# Nanobody variants against a Nitrospirales SprT-like domain-containing protein

Target, an SprT-like domain-containing protein from Nitrospirales: MPFGYYHQLNAKAKRIYRASDKVSDFQLPNVSVVRPVLRKIFEALQAESHLRTQKWTQRLLNRLTSQLHIRPIRFELLDIRPSNPRMELYGLYYPMEGRRIPRIQVWMRTAKRHQVVAFRTFLRTLLHELCHHLDYDCLGLKDSFHTKGFYGREASLASQVLSLVDTASWGTGHSSKMGKRKRKI

Starting nanobody, numbered sequentially along the chain: QVQLQESGGGLVQAGGSLRLSCAASGRLSDTNIMGWFRQAPGKEREFVAAVFWSVGTTYYADSVKGRFTISRDNAKNTVFLQMNSLKPEDTAVYYCAGLDLPIDLDSPDDVKYWGKGTQVTVSS

Here is the predicted structure of the unmutated complex.
Amino acid sequence: MPFGYYHQLNAKAKRIYRASDKVSDFQLPNVSVVRPVLRKIFEALQAESHLRTQKWTQRLLNRLTSQLHIRPIRFELLDIRPSNPRMELYGLYYPMEGRRIPRIQVWMRTAKRHQVVAFRTFLRTLLHELCHHLDYDCLGLKDSFHTKGFYGREASLASQVLSLVDTASWGTGHSSKMGKRKRKI
Amino acid sequence: QVQLQESGGGLVQAGGSLRLSCAASGRLSDTNIMGWFRQAPGKEREFVAAVFWSVGTTYYADSVKGRFTISRDNAKNTVFLQMNSLKPEDTAVYYCAGLDLPIDLDSPDDVKYWGKGTQVTVSS
């Protein structure tokens, strides 16, 4: 069953929506190659380094788009999340438009306290925006809607990427022995 | 460090064809996009065509769509521009361009590496 807004879509958009809904997961060919880059991003966020976070996140996207054989995405790390009383903006995706290449924007700091975002939140935001790019470059869709299929692919990607993450070990040297309490980033 | 060398320019009659080549030397690891720009006398350098190096997707200026074809040979580090149905207004110096991750494909200011250029002259 589609989300309610489906019924407000024109016929062309409904076809795009249904095509998106048919694909409920997404398998990366070789996710393990990004593990060292994920650690670099974690370390960059822990150091509150805008420059290193920008660098290593771009490297992550380059490795993902390369193994998928799709167009590269320009990553733009911004500072403080925009907000209003109802919402806080975590990230954005811009598809190829005219001659402007695809871009992902993610903000490094929370709107209220200006604190560097947690590492796992940063990754989930990034992977959400990447799913929009996959709609265009892997699924061949003309637009990218938030469908049940979209969220299934997002969850599939998050499961694969986050399975490589060991912040307890990365934050305290070789490994953390503090049981079930994982360090947040 | 990437160096770009164009070849294939020359004089051709209107309606004719030319094929430009651009050989890249050095590592292309920081060049995600290759392209062609041109500069007519008294005019600013303008976008002609671009190709995403790895995936092969192409983009063209409106003035050359359907007449020009950009292609690449990844093994030879070479990009090509096949120019058909040439017009006098195509007369320009043609520059090979290497781009990393530009904001826009068609902005000369975003080009990371320029070739030396090759003259194309289309007589009427």
């Amino acid at each position: 069953m589609p989300f309610g807004y489906y019924h407000q879509l024109n016929a062309k958009a409904k076809r795009i929506y249904r095509a998106s809904d048919k694909v409920s997961d997404f398998q990366l060919p070789n996710v393990s190659v990004v593990r060292p880059v994920l650690r670099k991003i974690f370390e960059a966020l822990q150091a509150e380094s805008h420059l290193r976070t920008q660098k290593w996140t771009q490297r992550l996207l380059n490795r993902l788009t390369s193994q998928l054989h799709i167009r590269p995405i320009r990553f733009e790390l911004l500072d403080i999340r925009p907000s209003n009383p109802r919402m806080e903006l975590y990230g954005l995706y811009y598809p190829m438009e005219g001659r402007r290449i695809p871009r992902i924007q993610v903000w490094m700091r929370t709107a209220k306290r200006h604190q560097v975002v947690a590492f796992r939140t940063f990754l989930r935001t990034l992977l959400h925006e990447l799913c929009h790019h996959l709609d265009y470059d892997c699924l061949g869709l003309k637009d990218s809607f938030h469908t049940k299929g979209f969220y299934g692919r997002e969850a599939s990607l998050a499961s694969q990427v986050l399975s490589l993450v060991d912040t307890a070990s990365w934050g305290t040297g070789h490994s953390s022995k503090m049981g079930k309490r994982k360090r947040k980033i | 460090q990437v160096q770009l060398q164009e070849s294939g320019g020359g004089l051709v009659q209107a309606g004719g064809s030319l094929r430009l080549s651009c050989a890249a030397s050095g590592r292309l690891s920081d060049t995600n996009i290759m392209g062609w720009f041109r500069q007519a006398p008294g005019k600013e350098r303008e976008f002609v065509a671009a190709v995403f190096w790895s995936v092969g997707t192409t983009y063209y200026a409106d003035s050359v769509k359907g007449r020009f074809t950009i292609s690449r040979d990844n093994a030879k580090n070479t990009v090509f521009l096949q120019m058909n149905s040439l017009k006098p207004e195509d007369t320009a110096v043609y520059y090979c361009a290497g781009l990393d991750l530009p904001i826009d494909l068609d902005s000369p200011d975003d080009v990371k590496y320029w070739g030396k250029g090759t003259q194309v002259t289309v007589s009427s």

All structures and binding outcomes here were predicted by a model, and none was measured.

## 1. D106S

The predicted effect of D106S on binding was favorable. In the binder's CDR3, serine lay against target Arg99 just as aspartate had, suggesting that this contact needed no negative charge. Binder Asp104 lost its salt bridge to target Arg100, so the contacts did not explain the gain. This variant became the incumbent.

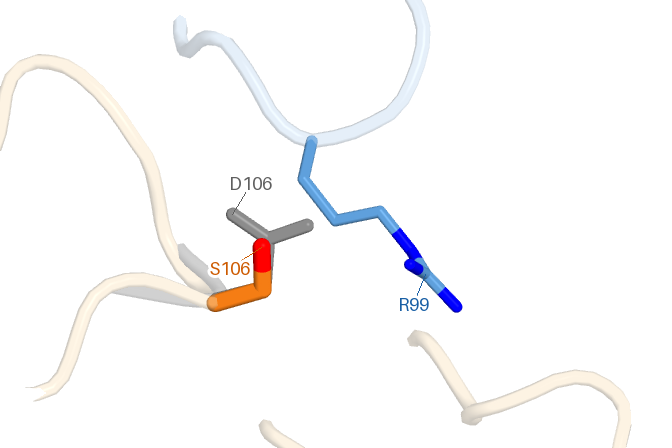
D106S beside target Arg99, with the old side chain gray, the new one orange and target residues blue. Each close-up shows one of several predicted models, with close polar atoms joined by dashes; the text counts only contacts that most of the models share.

## 2. D104L

The D104L variant probably bound far worse. Asp104 in CDR3 had rested against target Arg99, but with leucine the model could not place the binder reliably. Since this was the only change, a short acidic side chain seemed to suit the loop carrying target Arg99 and Arg100 much better than a hydrophobic one. The incumbent stood.

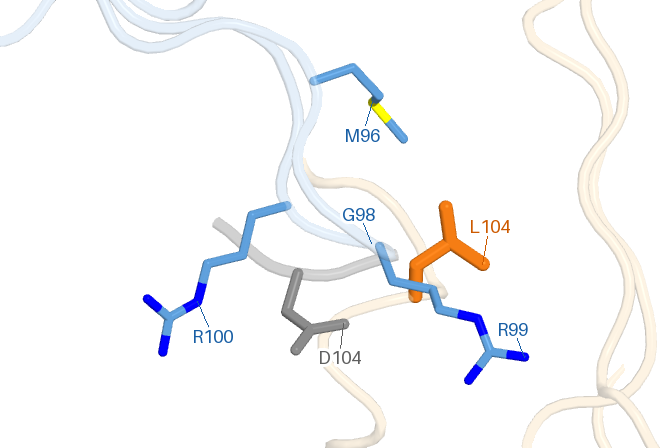
D104L laid onto the incumbent's pose, near target Arg99 and Arg100.

## 3. N32R and Y59R

For N32R with Y59R, the model indicated severely impaired binding and gave no dependable complex. Asn32 in CDR1 had touched target Pro72, while Tyr59 in CDR2 had hydrogen-bonded to target Arg71 and leaned on Met96. Added positive charge may have been repelled by this arginine-rich surface, though neither change was isolated. Both were dropped.

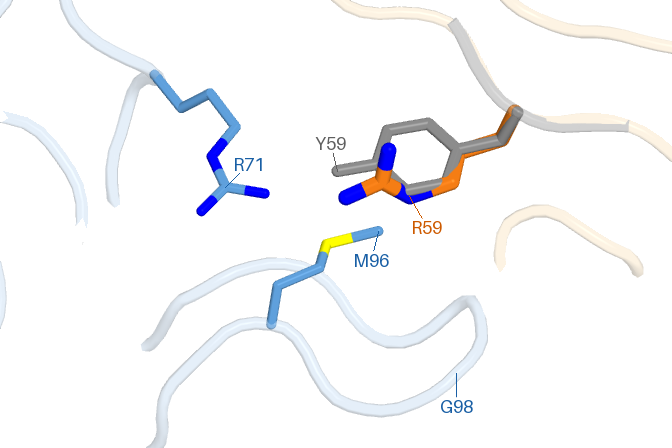
Y59R laid onto the incumbent's pose, near target Arg71 and Met96.

## 4. Y59W and S106I

When Y59W and S106I were made, predicted affinity fell sharply, and the pose became uncertain. Tryptophan removed the hydroxyl that could bond to target Arg71, and isoleucine put a branched hydrocarbon where serine had met target Arg99. Either larger side chain might have crowded the interface. Neither was kept.

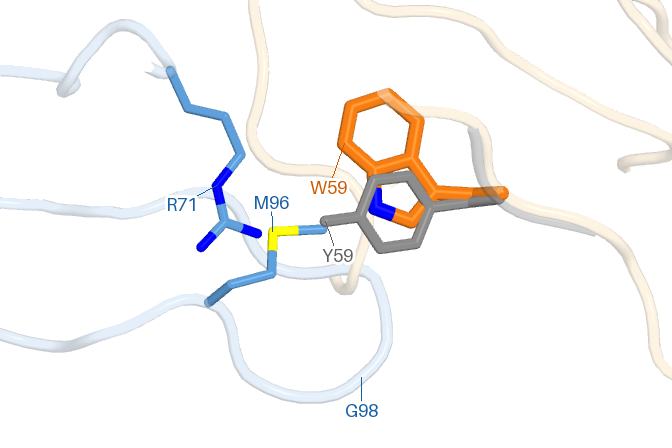
Y59W superposed on the incumbent's pose, with target Arg71 and Met96.

## 5. Y59R and D104E

Y59R with D104E led to a large predicted affinity loss, with no trustworthy placement. Arginine replaced the binder's tyrosine beside target Arg71, plausibly bringing like charges together. Glutamate preserved the charge near target Arg99 but reached farther, and its own effect could not be separated. The incumbent remained.

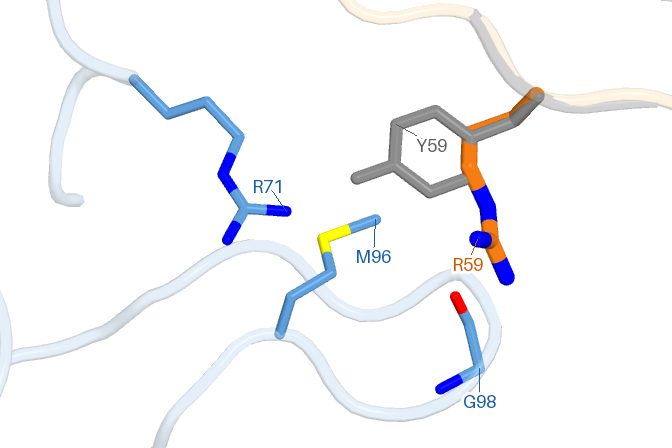
Y59R laid onto the incumbent's pose, beside target Arg71, Met96 and Gly98.

## 6. P102F and L105W

The computed effect of P102F with L105W was strongly unfavorable. In CDR3, Pro102 had touched target Ile101, and Leu105 had nestled among target Met96, Arg99 and Ile101, pairing its backbone with that of Arg99. No convincing complex emerged, perhaps because the aromatic rings were too large or the loop needed proline's rigidity. The pair was discarded.

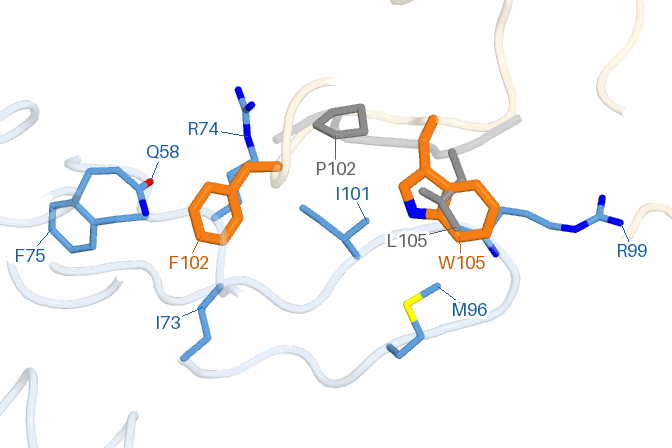
P102F and L105W laid onto the incumbent's pose, near target Met96, Arg99 and Ile101.

## 7. L101S and P102S

The variant with L101S and P102S probably bound much more weakly. Binder Leu101, in CDR3, had contacted target Gln58, Pro72, Arg74 and Ile101, with a backbone hydrogen bond to Arg74. The serines removed nonpolar surface there and at neighboring Pro102, and likely loosened the loop. The model settled on no pose, and the incumbent held.

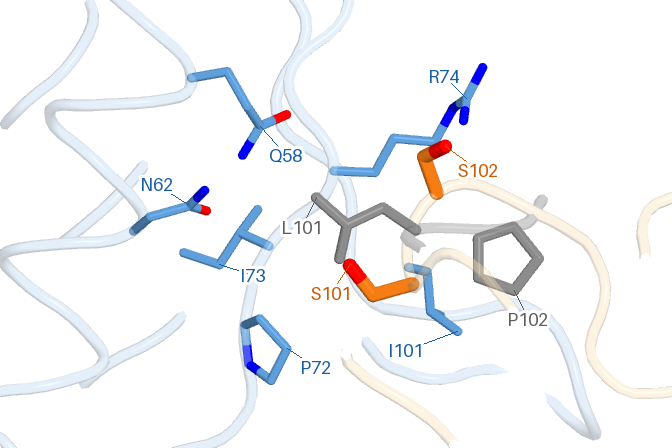
L101S and P102S superposed on the incumbent's pose, with target Gln58, Pro72, Arg74 and Ile101.

## 8. Y59D and L105E

The model's verdict on Y59D with L105E was greatly impaired binding, without a reliable structure. Both original binder residues had touched target Met96. Acids might seem suited to the nearby target arginines, but they probably made poor replacements for an aromatic ring and a hydrocarbon against methionine. Neither change was carried forward.

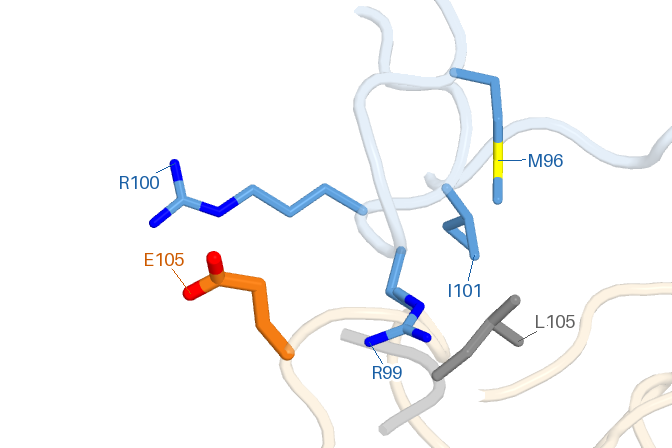
L105E laid onto the incumbent's pose, among target Met96, Arg99, Arg100 and Ile101.

## 9. L101I

With L101I, predicted affinity was roughly preserved. The binder's isoleucine kept the contacts with target Gln58 and Arg74, including the backbone hydrogen bond, but lost those with target Pro72 and Ile101. An aliphatic side chain of the same size apparently sufficed despite its different branching. The incumbent retained leucine.

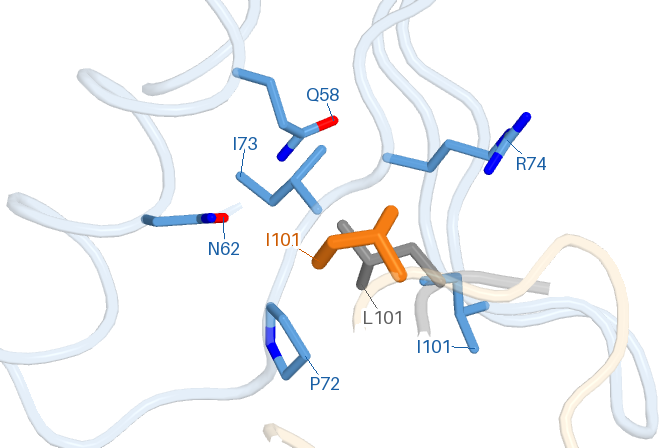
L101I near target Gln58, Pro72, Arg74 and Ile101.

## 10. F52R and D104L

F52R with D104L brought a steep predicted loss and left the binder's position unresolved. Phe52 in CDR2 had lain against target Arg71, Pro72, Met96 and Ile101, a largely nonpolar patch where arginine seemed ill suited. However, D104L had been very damaging alone, so this variant said little about position 52. Both changes were set aside.

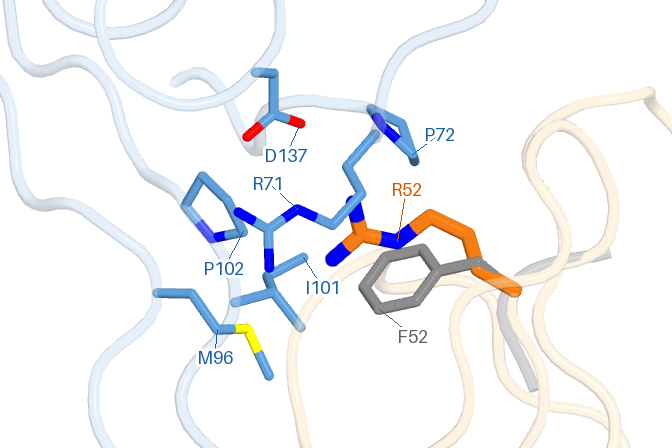
F52R laid onto the incumbent's pose, near target Arg71, Pro72, Met96 and Ile101.

## 11. F52Y and L105D

F52Y with L105D had a highly unfavorable predicted effect, and no credible pose formed. Tyrosine added only a hydroxyl to the ring beside target Pro72, whereas aspartate put a charge where leucine had met target Met96 and Ile101. The latter looked more disruptive, but the pairing left that unproven. The incumbent was unchanged.

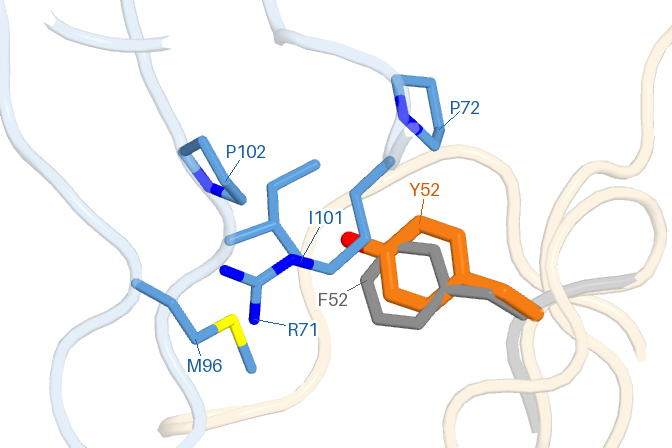
F52Y superposed on the incumbent's pose, with target Arg71, Pro72 and Met96.

## 12. Y59L and L105F

The variant carrying Y59L and L105F was expected to bind far worse and could not be positioned with confidence. Leucine's side chain could not reproduce tyrosine's hydrogen bond to target Arg71, and phenylalanine may have fitted poorly between target Met96 and Ile101. Hydrophobic character alone was apparently insufficient for this pair, which was dropped.

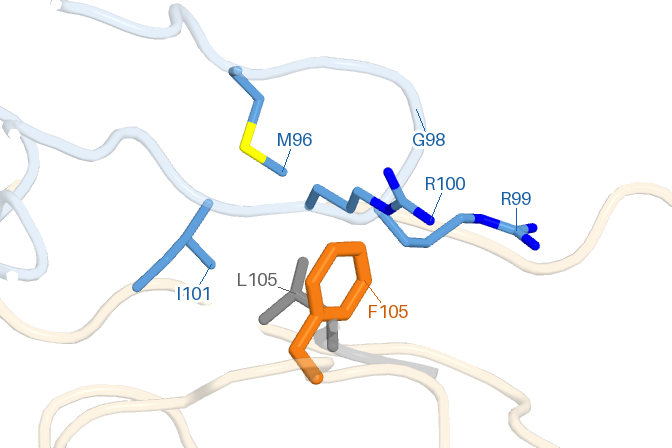
L105F laid onto the incumbent's pose, near target Met96, Arg99 and Ile101.

## 13. Y59N and I103E

For Y59N with I103E, the model indicated improved binding. Binder Asn59 exchanged tyrosine's contacts with target Arg71 and Met96 for hydrogen bonds to target Arg99 and the Gly98 backbone. In CDR3, Glu103 still touched target Arg74, but lacked isoleucine's backbone bond to target Ile101 and sat near the like-charged target Glu76. Binder Leu105 also lost touch with target Met96.

The new hydrogen bonds, or an acid on a basic surface, may have outweighed these costs. Both changes entered the incumbent.

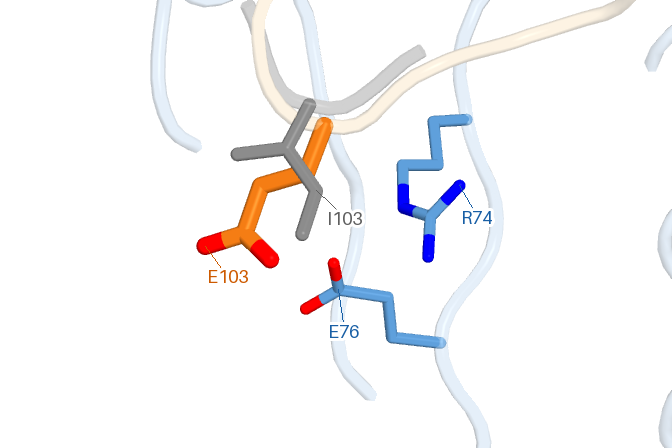
I103E beside target Arg74 and Glu76.

## 14. N32F and N59Y

When N32F and N59Y were made, predicted affinity climbed. Restored Tyr59 gave up asparagine's hydrogen bonds and regained target Arg71 and Met96. Phe32 made no persistent target contact, although asparagine had touched Pro72. Nearby in CDR1, Asp30 gained a hydrogen bond to Ser66 and Thr31 reached Asn62, both helical target residues. Meanwhile, binder Phe52 lost target Met96 and Ile101, and binder Thr57 lost target Arg71.

Phenylalanine may have acted indirectly by reshaping CDR1, but the gain belonged to the pair. This variant became the incumbent, retaining Glu103 and Ser106.

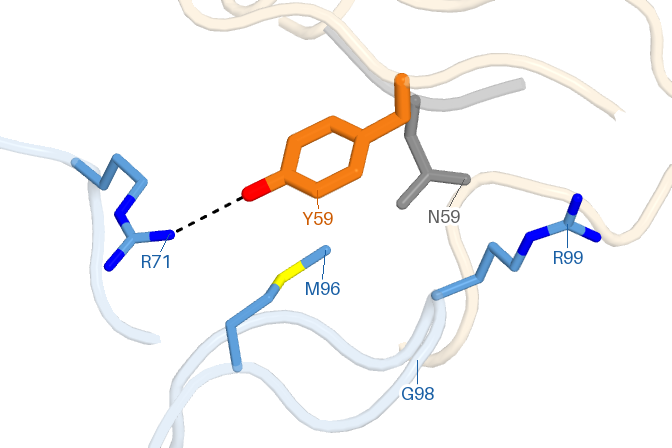
N59Y among target Arg71, Met96, Gly98 and Arg99.

## 15. L101Y and E103Q

L101Y with E103Q produced a large predicted affinity loss. Binder Tyr101 kept target Gln58 and the backbone bond to Arg74, but lost Pro72. In the incumbent, Glu103 had formed a salt bridge with target Arg100 and a backbone bond with target Ile101; neutral glutamine merely grazed that region. Lost charge pairing was a plausible cause, as was tyrosine's bulk. Neither change was kept.

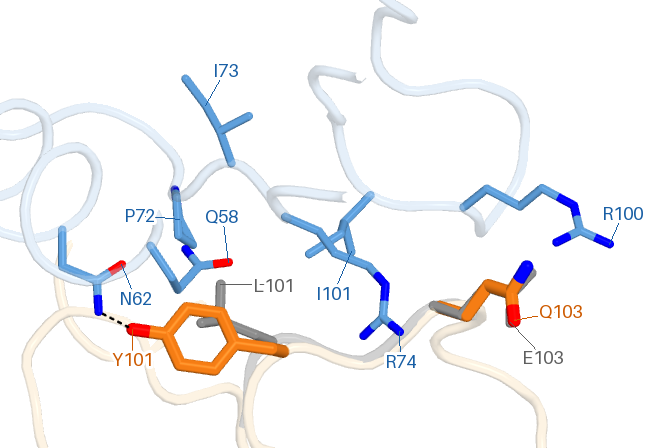
L101Y and E103Q with target Gln58, Pro72, Arg74, Arg100 and Ile101.

## 16. F52D

The predicted effect of F52D was unfavorable. Phenylalanine had rested on target Arg71 and Pro72. With aspartate, the binder adopted a different pose that placed the new acid near target Glu76, a like charge. This suggested that the ring helped anchor the original orientation. The incumbent stood.

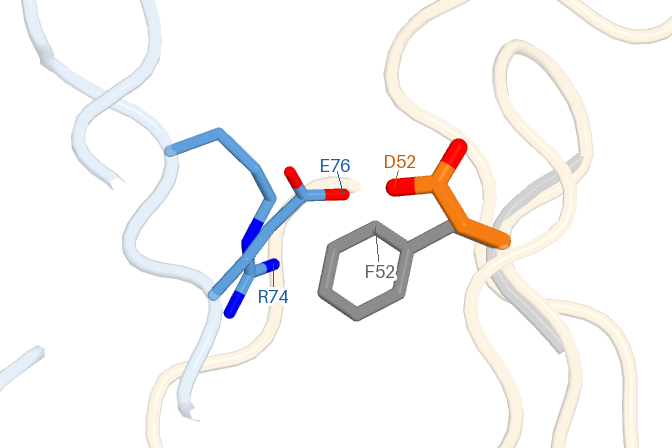
F52D near target Arg74 and Glu76, with the earlier binder laid onto the new pose.

## 17. F52W and E103W

The variant with F52W and E103W probably bound far worse, and its placement was unreliable. One tryptophan enlarged the ring against target Arg71 and Pro72, while the other removed the acid paired with target Arg100. Crowding, lost charge or both could have been responsible. The incumbent remained.

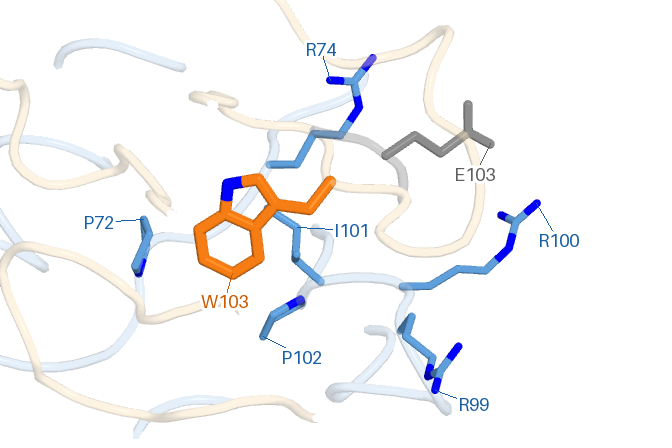
E103W laid onto the incumbent's pose, near target Arg74, Arg100 and Ile101.

## The final design

Variant 14 was the best overall, carrying N32F, I103E and D106S, with Tyr59 restored. Its interface was modelled with confidence, and its predicted binding was far better than that of the starting nanobody.

Final sequence: QVQLQESGGGLVQAGGSLRLSCAASGRLSDTFIMGWFRQAPGKEREFVAAVFWSVGTTYYADSVKGRFTISRDNAKNTVFLQMNSLKPEDTAVYYCAGLDLPEDLSSPDDVKYWGKGTQVTVSS

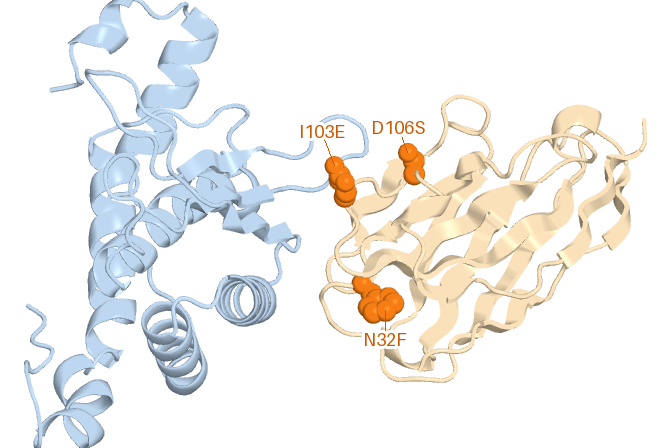
The final complex, with the target pale blue, the binder pale orange and side chains differing from the start as orange spheres.

## What the target wanted

The predictions favored a binder covering the target's His69–Pro72 and Met96–Ile101 loop regions and the strand residue Arg74. Binder positions 101, 103 and 105 supplied backbone hydrogen bonds, with framework Phe47 and Tyr60 also meeting target Arg99.

In CDR3, the favored pattern was leucine or isoleucine at 101, proline at 102, glutamate at 103, aspartate at 104, leucine at 105 and serine at 106. In CDR2, it was phenylalanine at 52 and tyrosine at 59, although asparagine at 59 also featured in an improved variant. Phe32 accompanied CDR1 contacts with target Asn62 and Ser66.

The clearest changes to avoid were leucine at binder position 104 and aspartate at 52, each disfavored alone. Paired changes argued more tentatively against adding arginines, enlarging the closely fitted residues, or putting acids at 105. Overall, the predictions favored acids beside the target's Arg99 and Arg100, and well-fitted nonpolar surfaces against its Pro72, Met96 and Ile101.